# Designing a minibinder for a prophage transcriptional regulator

The target is a prophage transcriptional regulator from Betaproteobacteria.

Target sequence: MPHDEYVLVPRLAVKASAGNGKLVWQVDEKGQRQAFRKAWLERLGMKPEYAATIVADGMSMAPRIEDGDSLVVNYKEHTIASGKVYVFTFAYELFIKRLYRGTDAVRVVSDNPDKSRYPDWQIPAERLNDLTVIARVVAVSGAI

Starting binder: MAERYLQFASLFFALGDYDDMLKYLEKFYKAKGIDDKEKVKKIFEKVKDDKEKFKELIDELFK

The two are predicted to dock like this:
Amino acid sequence: MPHDEYVLVPRLAVKASAGNGKLVWQVDEKGQRQAFRKAWLERLGMKPEYAATIVADGMSMAPRIEDGDSLVVNYKEHTIASGKVYVFTFAYELFIKRLYRGTDAVRVVSDNPDKSRYPDWQIPAERLNDLTVIARVVAVSGAI
Amino acid sequence: MAERYLQFASLFFALGDYDDMLKYLEKFYKAKGIDDKEKVKKIFEKVKDDKEKFKELIDELFK
Repeated sequence: MPHDEYVLVPRLAVKASAGNGKLVWQVDEKGQRQAFRKAWLERLGMKPEYAATIVADGMSMAPRIEDGDSLVVNYKEHTIASGKVYVFTFAYELFIKRLYRGTDAVRVVSDNPDKSRYPDWQIPAERLNDLTVIARVVAVSGAI
Repeated sequence: MAERYLQFASLFFALGDYDDMLKYLEKFYKAKGIDDKEKVKKIFEKVKDDKEKFKELIDELFK
């Protein structure tokens, strides 16, 4: 493939640190680099070198994001813009949800309409120190 | 709070973004009361090219 047209994007994974369960990021070394057109990533509003992928787990963001889908993320985007989807950690758990920044809280929204299984919730201002916004989800790919 | 900086350092190490890796190590040590960029840079140089040393550092700092 011409190098000028494509970038090989690393796949990220998270795992618990030895001895205390804290989250540590790594590249999935089973070689799951995906090629994307640089121009396509640029149309999504990001530098191609800031792209990574992460695999979705579960159905809370269905129907658009389903279990096993590959998500393209901008790992330089750490500030919440209301209505966008983010990869974040809260209280040592990893989440992929739509975030809304309010005056006194961050509202966490699952896109799946089954609200009995996937309710909206909030991170109150006093718990924002437990919130780490890792990346913005900018695209999704997966089997149909 | 300081642990979020280690999360970012591990992320940027994994991605090979060494400028931001160093930035977040500096933020971590500053949050722990060590505001000495040269000391932090020496630590960074020891681990940036060695996944095993980096893992050992992160495991120790998370304690």

All structures and binding effects here are computed predictions, not experimental measurements.

## Helix 1 and the following loop

What does R4->E do in the binder's first helix?

Prediction: The variant is predicted to bind worse than the starting design. R4 lies against target T132 and hydrogen-bonds to the backbone of target N129. Glutamate keeps only the T132 contact, probably because it cannot donate a hydrogen bond to a backbone carbonyl. The starting design remains the current lead.

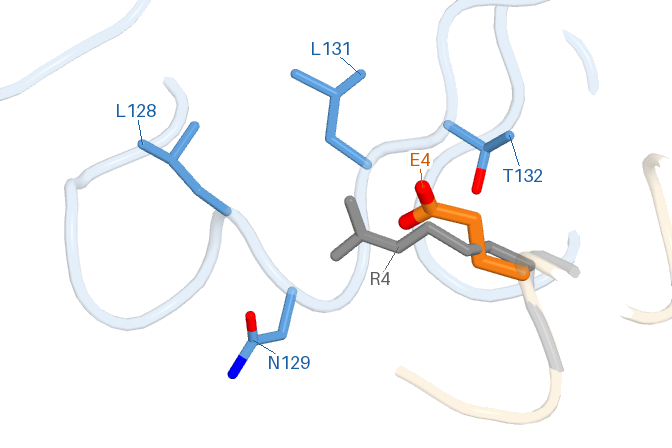
R4->E beside target L128, N129, L131 and T132, with the old side chain gray, the new one orange and target residues blue. Here and below, any dashes link polar atoms that lie close in one sampled model; the text goes by what most predictions agree on, which may be fewer bonds.

How does A14->I, late in helix 1, affect binding?

Prediction: Predicted affinity decreases. Alanine touches target Q26, and isoleucine also reaches W25 and V27. However, binder S10 loses its hydrogen bond to the target W25 backbone, and binder D59 loses its bond to target S17. The bulkier side chain may shift the binder, so A14 stays.

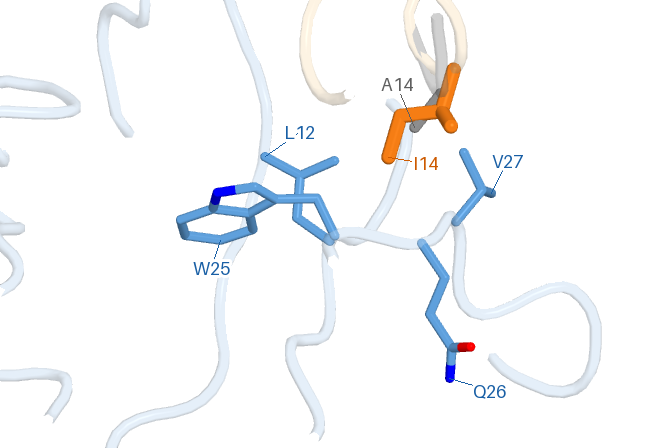
A14->I with target L12, W25, Q26 and V27.

What happens with D17->E in the loop after helix 1?

Prediction: The substitution is predicted to be tolerated, with no clear gain. D17 forms a salt bridge with target K76, whereas the longer glutamate contacts and hydrogen-bonds to target Y75. The exchange appears roughly even, and D17 is retained.

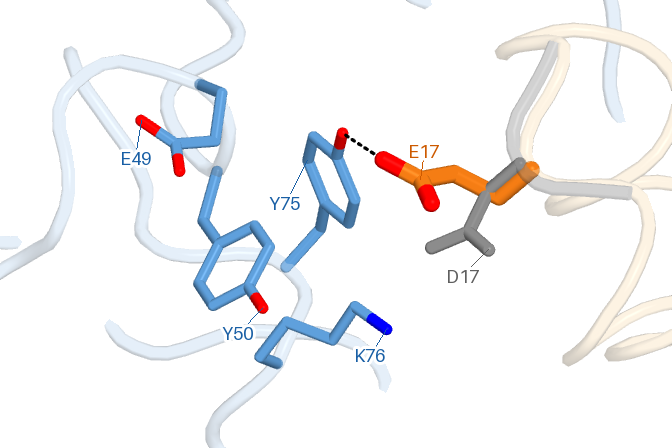
D17->E with target Y75 and K76.

What is the effect of F8->R in the middle of helix 1?

Prediction: The predicted effect is negative. Like phenylalanine, arginine rests against target H78 and T132, and it adds a hydrogen bond to the target V133 backbone. The cost of partly burying a charged, flexible side chain may outweigh that bond, and the substitution is dropped.

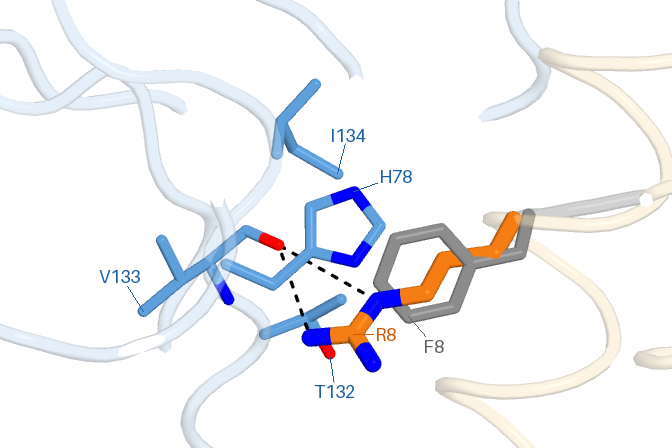
F8->R with target H78, T132, V133 and I134.

How does F8->L fare at the same position?

Prediction: Predicted affinity is essentially unchanged. Leucine keeps the contact with target T132 but loses H78. Meanwhile, binder Q7 gains contacts with target L23 and W25, including a hydrogen bond to W25, which may compensate. The current lead keeps F8.

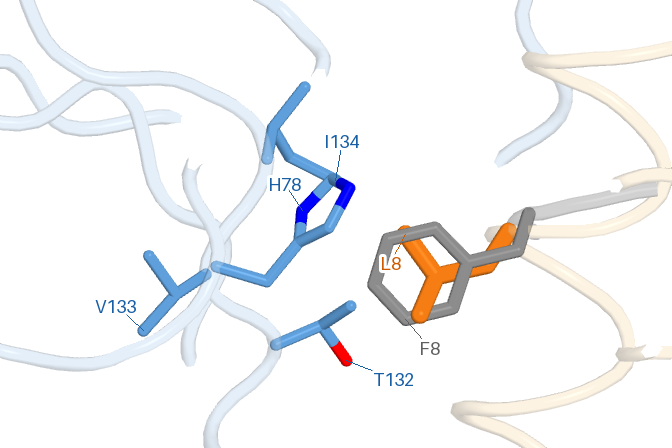
F8->L with target H78, T132, V133 and I134.

## Helix 1 and neighbouring parts of the binder

What follows from combining L11->M in helix 1 with D17->R in the loop?

Prediction: The pair is predicted to be severely damaging and is discarded. In the current lead, L11 nestles against target L12 and W25, and D17 pairs with target K76. The variant cannot be placed reliably on the target. Methionine may fit poorly, or arginine may repel K76, but their effects cannot be separated.

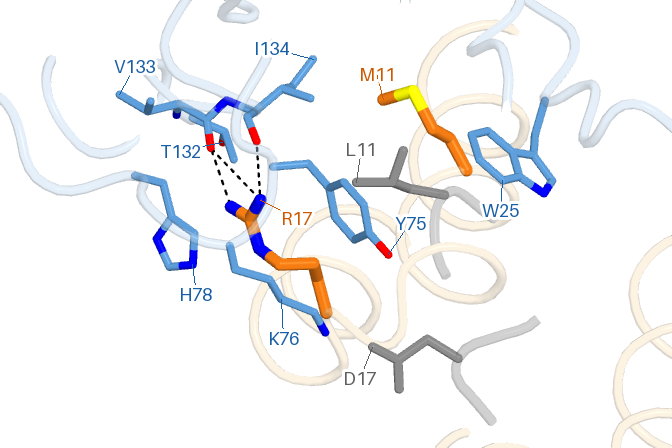
L11->M and D17->R with target residues including W25, Y75, K76 and H78.

What about E3->L in helix 1 together with D59->E in helix 4?

Prediction: This variant is a poorer predicted binder. E3 lies along target K22, forms a salt bridge with it and hydrogen-bonds to target Y92. Leucine keeps only a nonpolar contact with Y92. D59 hydrogen-bonds to target S17, which E59 merely grazes. Either loss could matter, and neither substitution is kept.

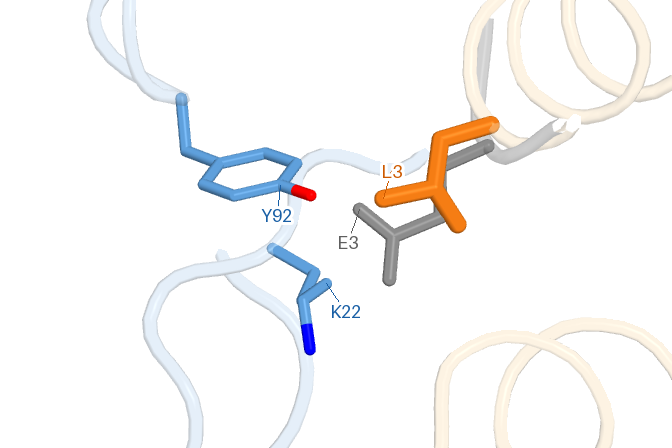
E3->L, from the double variant, with target K22 and Y92.

What does L11->Y do on its own?

Prediction: Predicted affinity decreases sharply. Leucine fits against target L12 and W25, but with tyrosine no dependable binding arrangement emerges. A large ring with a polar tip may not suit this hydrophobic patch, although there are no reliable new contacts to confirm that. L11 stays.

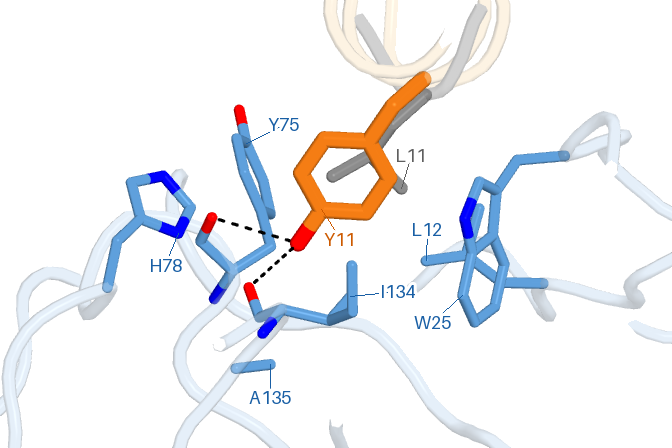
L11->Y with target L12, W25, Y75 and H78.

Does M1->K at the binder's N terminus change anything?

Prediction: The predicted effect is neutral. Methionine and lysine both only brush target N129, so the added charge apparently finds no useful partner. M1 is retained.

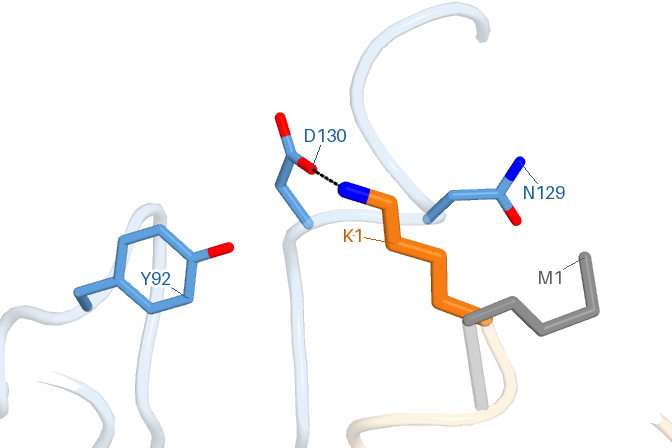
M1->K with target Y92, N129 and D130.

How do F8->Y and L11->F work together in helix 1?

Prediction: The variant is predicted to bind much worse and is set aside. F8 normally meets target H78 and T132, and L11 meets target L12 and W25, but the new complex is too uncertain to read contacts from. Every variant replacing L11 has lost heavily, which casts suspicion on F11 without isolating it.

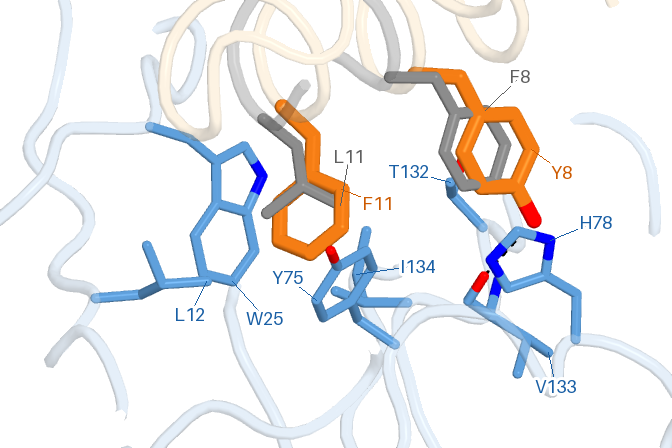
F8->Y and L11->F with target L12, W25, H78 and T132.

## The surface facing target Y75, H78 and N129

What happens when F8->Y is paired with F12->Y, one helical turn away?

Prediction: Predicted affinity increases, and this variant becomes the current lead. Y8 keeps the contacts with target H78 and T132 and adds a hydrogen bond to the V133 backbone. Y12 still lies against target Y75 and K76, and now hydrogen-bonds to H78 and the Y75 backbone.

Elsewhere, binder Q7 gains hydrogen bonds to target W25 and T132, binder S10 meets target V24, and binder E3 loses its bond to target Y92. The hydroxyls seem to add polar contacts while the rings preserve the fit, but neither tyrosine can be credited alone.

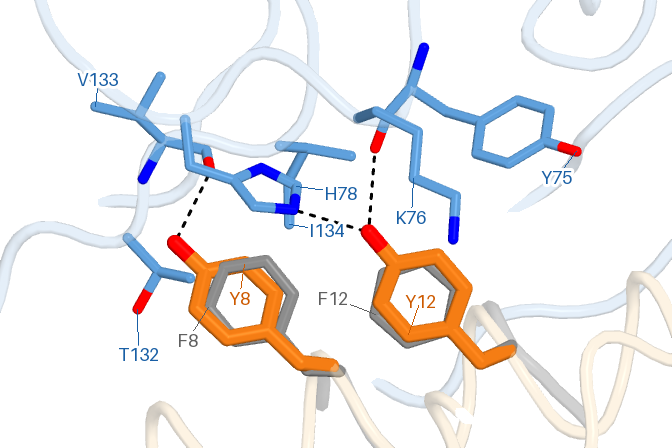
F8->Y and F12->Y with target Y75, K76, H78, T132 and V133.

What does M1->S do at the N terminus?

Prediction: It is predicted to bind about as well as the current lead. Serine sits closer against target N129 than methionine does and hydrogen-bonds to its backbone. Binder Q7 loses its bond to target W25, however, which may cancel the gain. M1 stays.

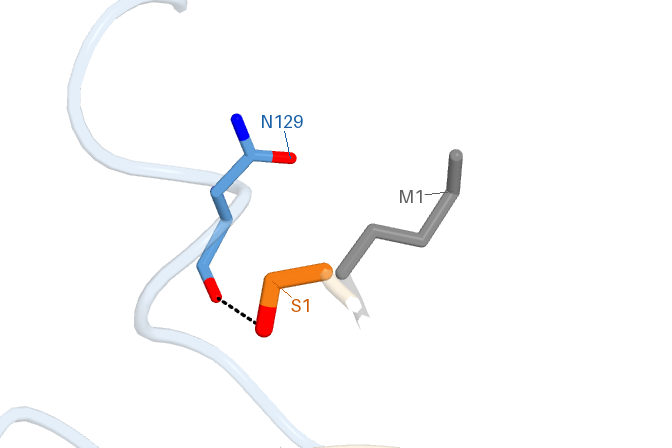
M1->S with target N129.

How does L15->V, at the end of helix 1, affect binding?

Prediction: The substitution is predicted to be advantageous, and V15 joins the current lead. Leucine touches target P10, L12 and Y75, while valine keeps only Y75. Binder Q7 gains a contact with target L23. A smaller side chain may let the helix settle better, though the contacts alone do not explain the improvement.

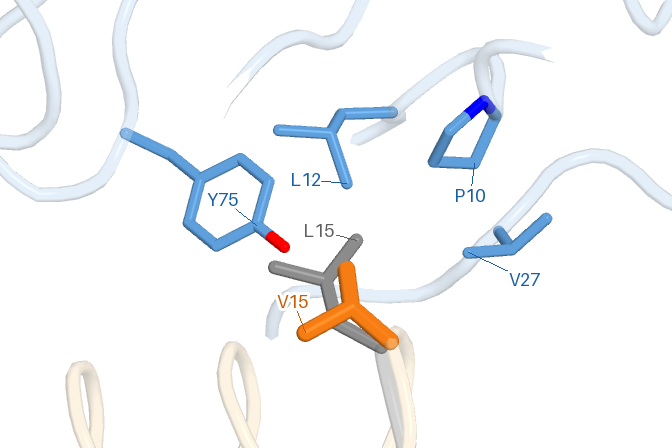
L15->V with target P10, L12, V27 and Y75.

What is the result of Y8->H in helix 1?

Prediction: The variant is predicted to bind worse, so Y8 remains. Tyrosine lies against target H78 and T132 and bonds to the V133 backbone, whereas histidine only skims these residues. Binder R4 also loses hydrogen bonds that it makes in the current lead, to the backbone of target L128 and L131. Histidine is probably too short to replace the hydroxyl and too polar to offer the contact that phenylalanine or leucine provides.

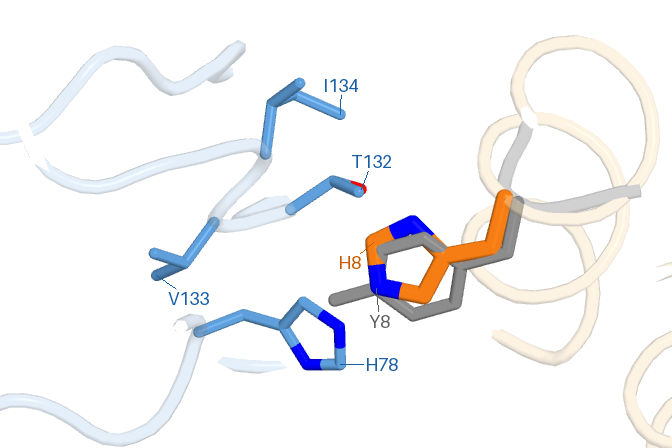
Y8->H with target H78, T132, V133 and I134.

## Helix 4 and the region around target K22

What does F62->W do near the end of helix 4?

Prediction: Predicted affinity holds roughly steady. Phenylalanine rests on target K22 and V24. Tryptophan keeps only K22, and binder E3 loses its close packing with that lysine. The larger ring brings no apparent benefit and is not adopted.

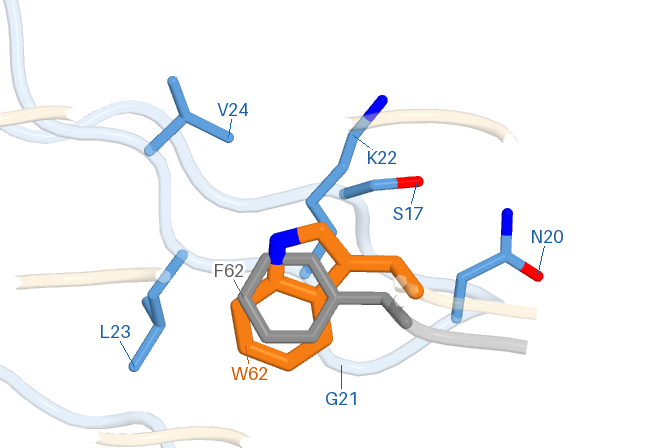
F62->W with target K22, L23 and V24.

And what about F62->Y?

Prediction: The predicted effect is positive, and Y62 enters the current lead. The ring stays against target K22, trades V24 for L23 and hydrogen-bonds to the L23 backbone. Binder E3 also regains its bond to target Y92. Tyrosine seems to suit this strand by combining an aromatic surface with a hydroxyl that can reach the backbone.

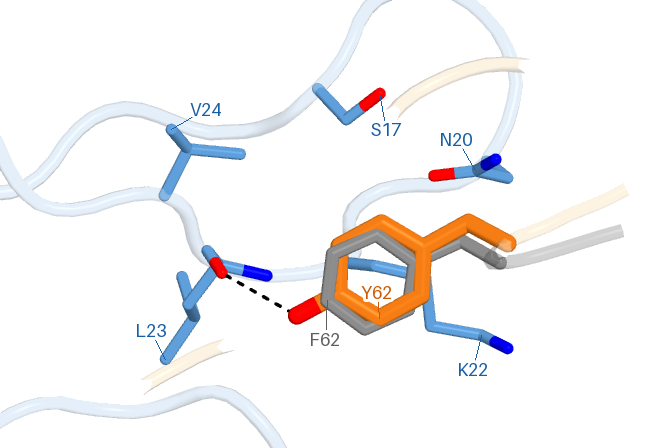
F62->Y with target K22, L23 and V24.

How does E3->L, in helix 1, behave as a single substitution?

Prediction: It is predicted to be damaging, and E3 is kept. Glutamate's salt bridge with target K22 and hydrogen bond to target Y92 disappear, leaving leucine in only faint contact with either. Binder Q7 also loses its packing against target W25. This points to a need for the carboxylate, regardless of the earlier change at binder position 59.

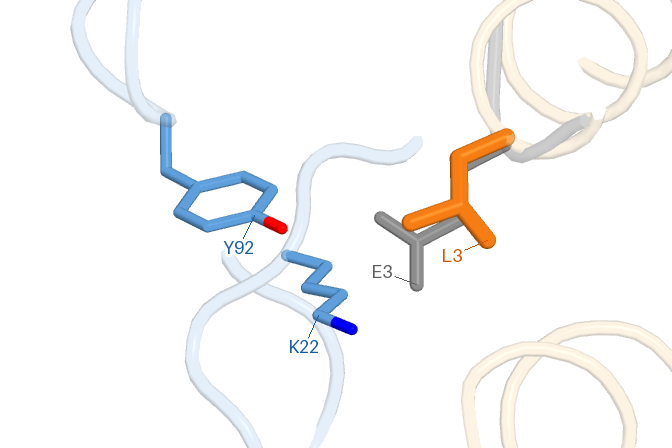
E3->L with target K22 and Y92.

What is the effect of K55->S in helix 4?

Prediction: The substitution is predicted to make little difference. Neither lysine nor serine touches the target consistently, which probably explains the tolerance. K55 stays.

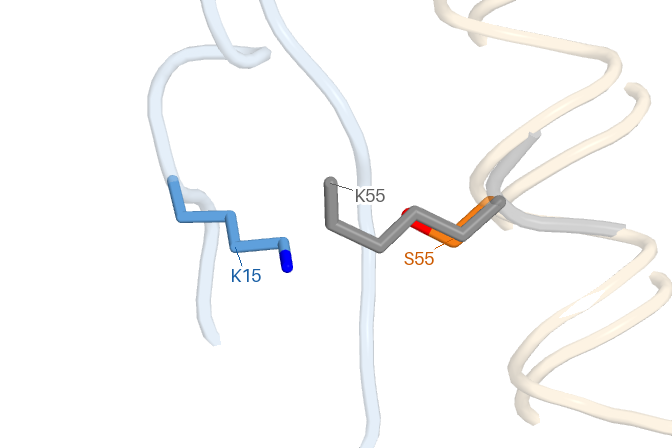
K55->S with target K15.

How does Y62->L fare in the same helix?

Prediction: This variant is a poorer predicted binder and is not carried forward. Leucine still meets target K22, its backbone hydrogen-bonds to target N20 and K22, and binder I58 gains a contact with target V24. These apparently do not make up for losing tyrosine's contact with target L23 and its bond to that backbone.

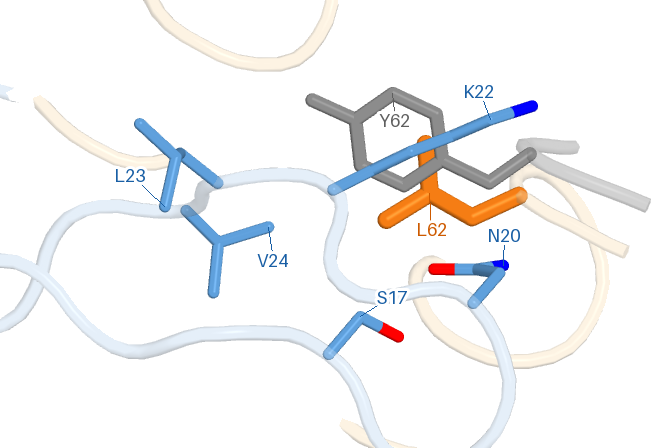
Y62->L with target N20, K22, L23 and V24.

## What this target wants from a binder

The best design carries F8->Y, F12->Y, L15->V and F62->Y. It is predicted to bind much better than the starting design, with a confidently modelled interface.

Final binder: MAERYLQYASLYFAVGDYDDMLKYLEKFYKAKGIDDKEKVKKIFEKVKDDKEKFKELIDELYK

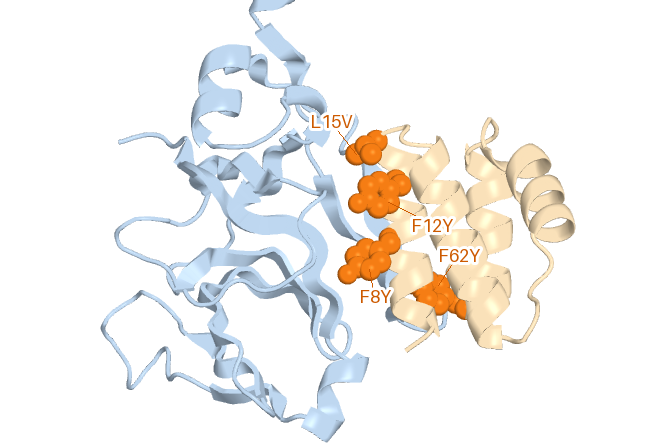
The final complex, with the target pale blue, the binder pale orange and side chains that differ from the start as orange spheres.

The predictions favor an interface carried by binder helix 1, with support from helix 4. Binder position 11 appears to need leucine against target L12 and W25, with small side chains nearby: alanine at 14 and valine at 15. Tyrosines are favored as a pair at binder positions 8 and 12, around target H78, and at 62, beside target K22 and L23. Each combines ring contact with a hydrogen bond to the target backbone.

The predictions also favor keeping binder E3 for target K22 and Y92, and binder R4 for the backbone of target L128 and L131. Binder position 17 accepts either acidic residue, while 1 and 55 tolerate the changes tried. They argue against replacing L11, adding bulk at 14, putting arginine or histidine at 8, using leucine at 3 or 62, and reversing the charge at 4.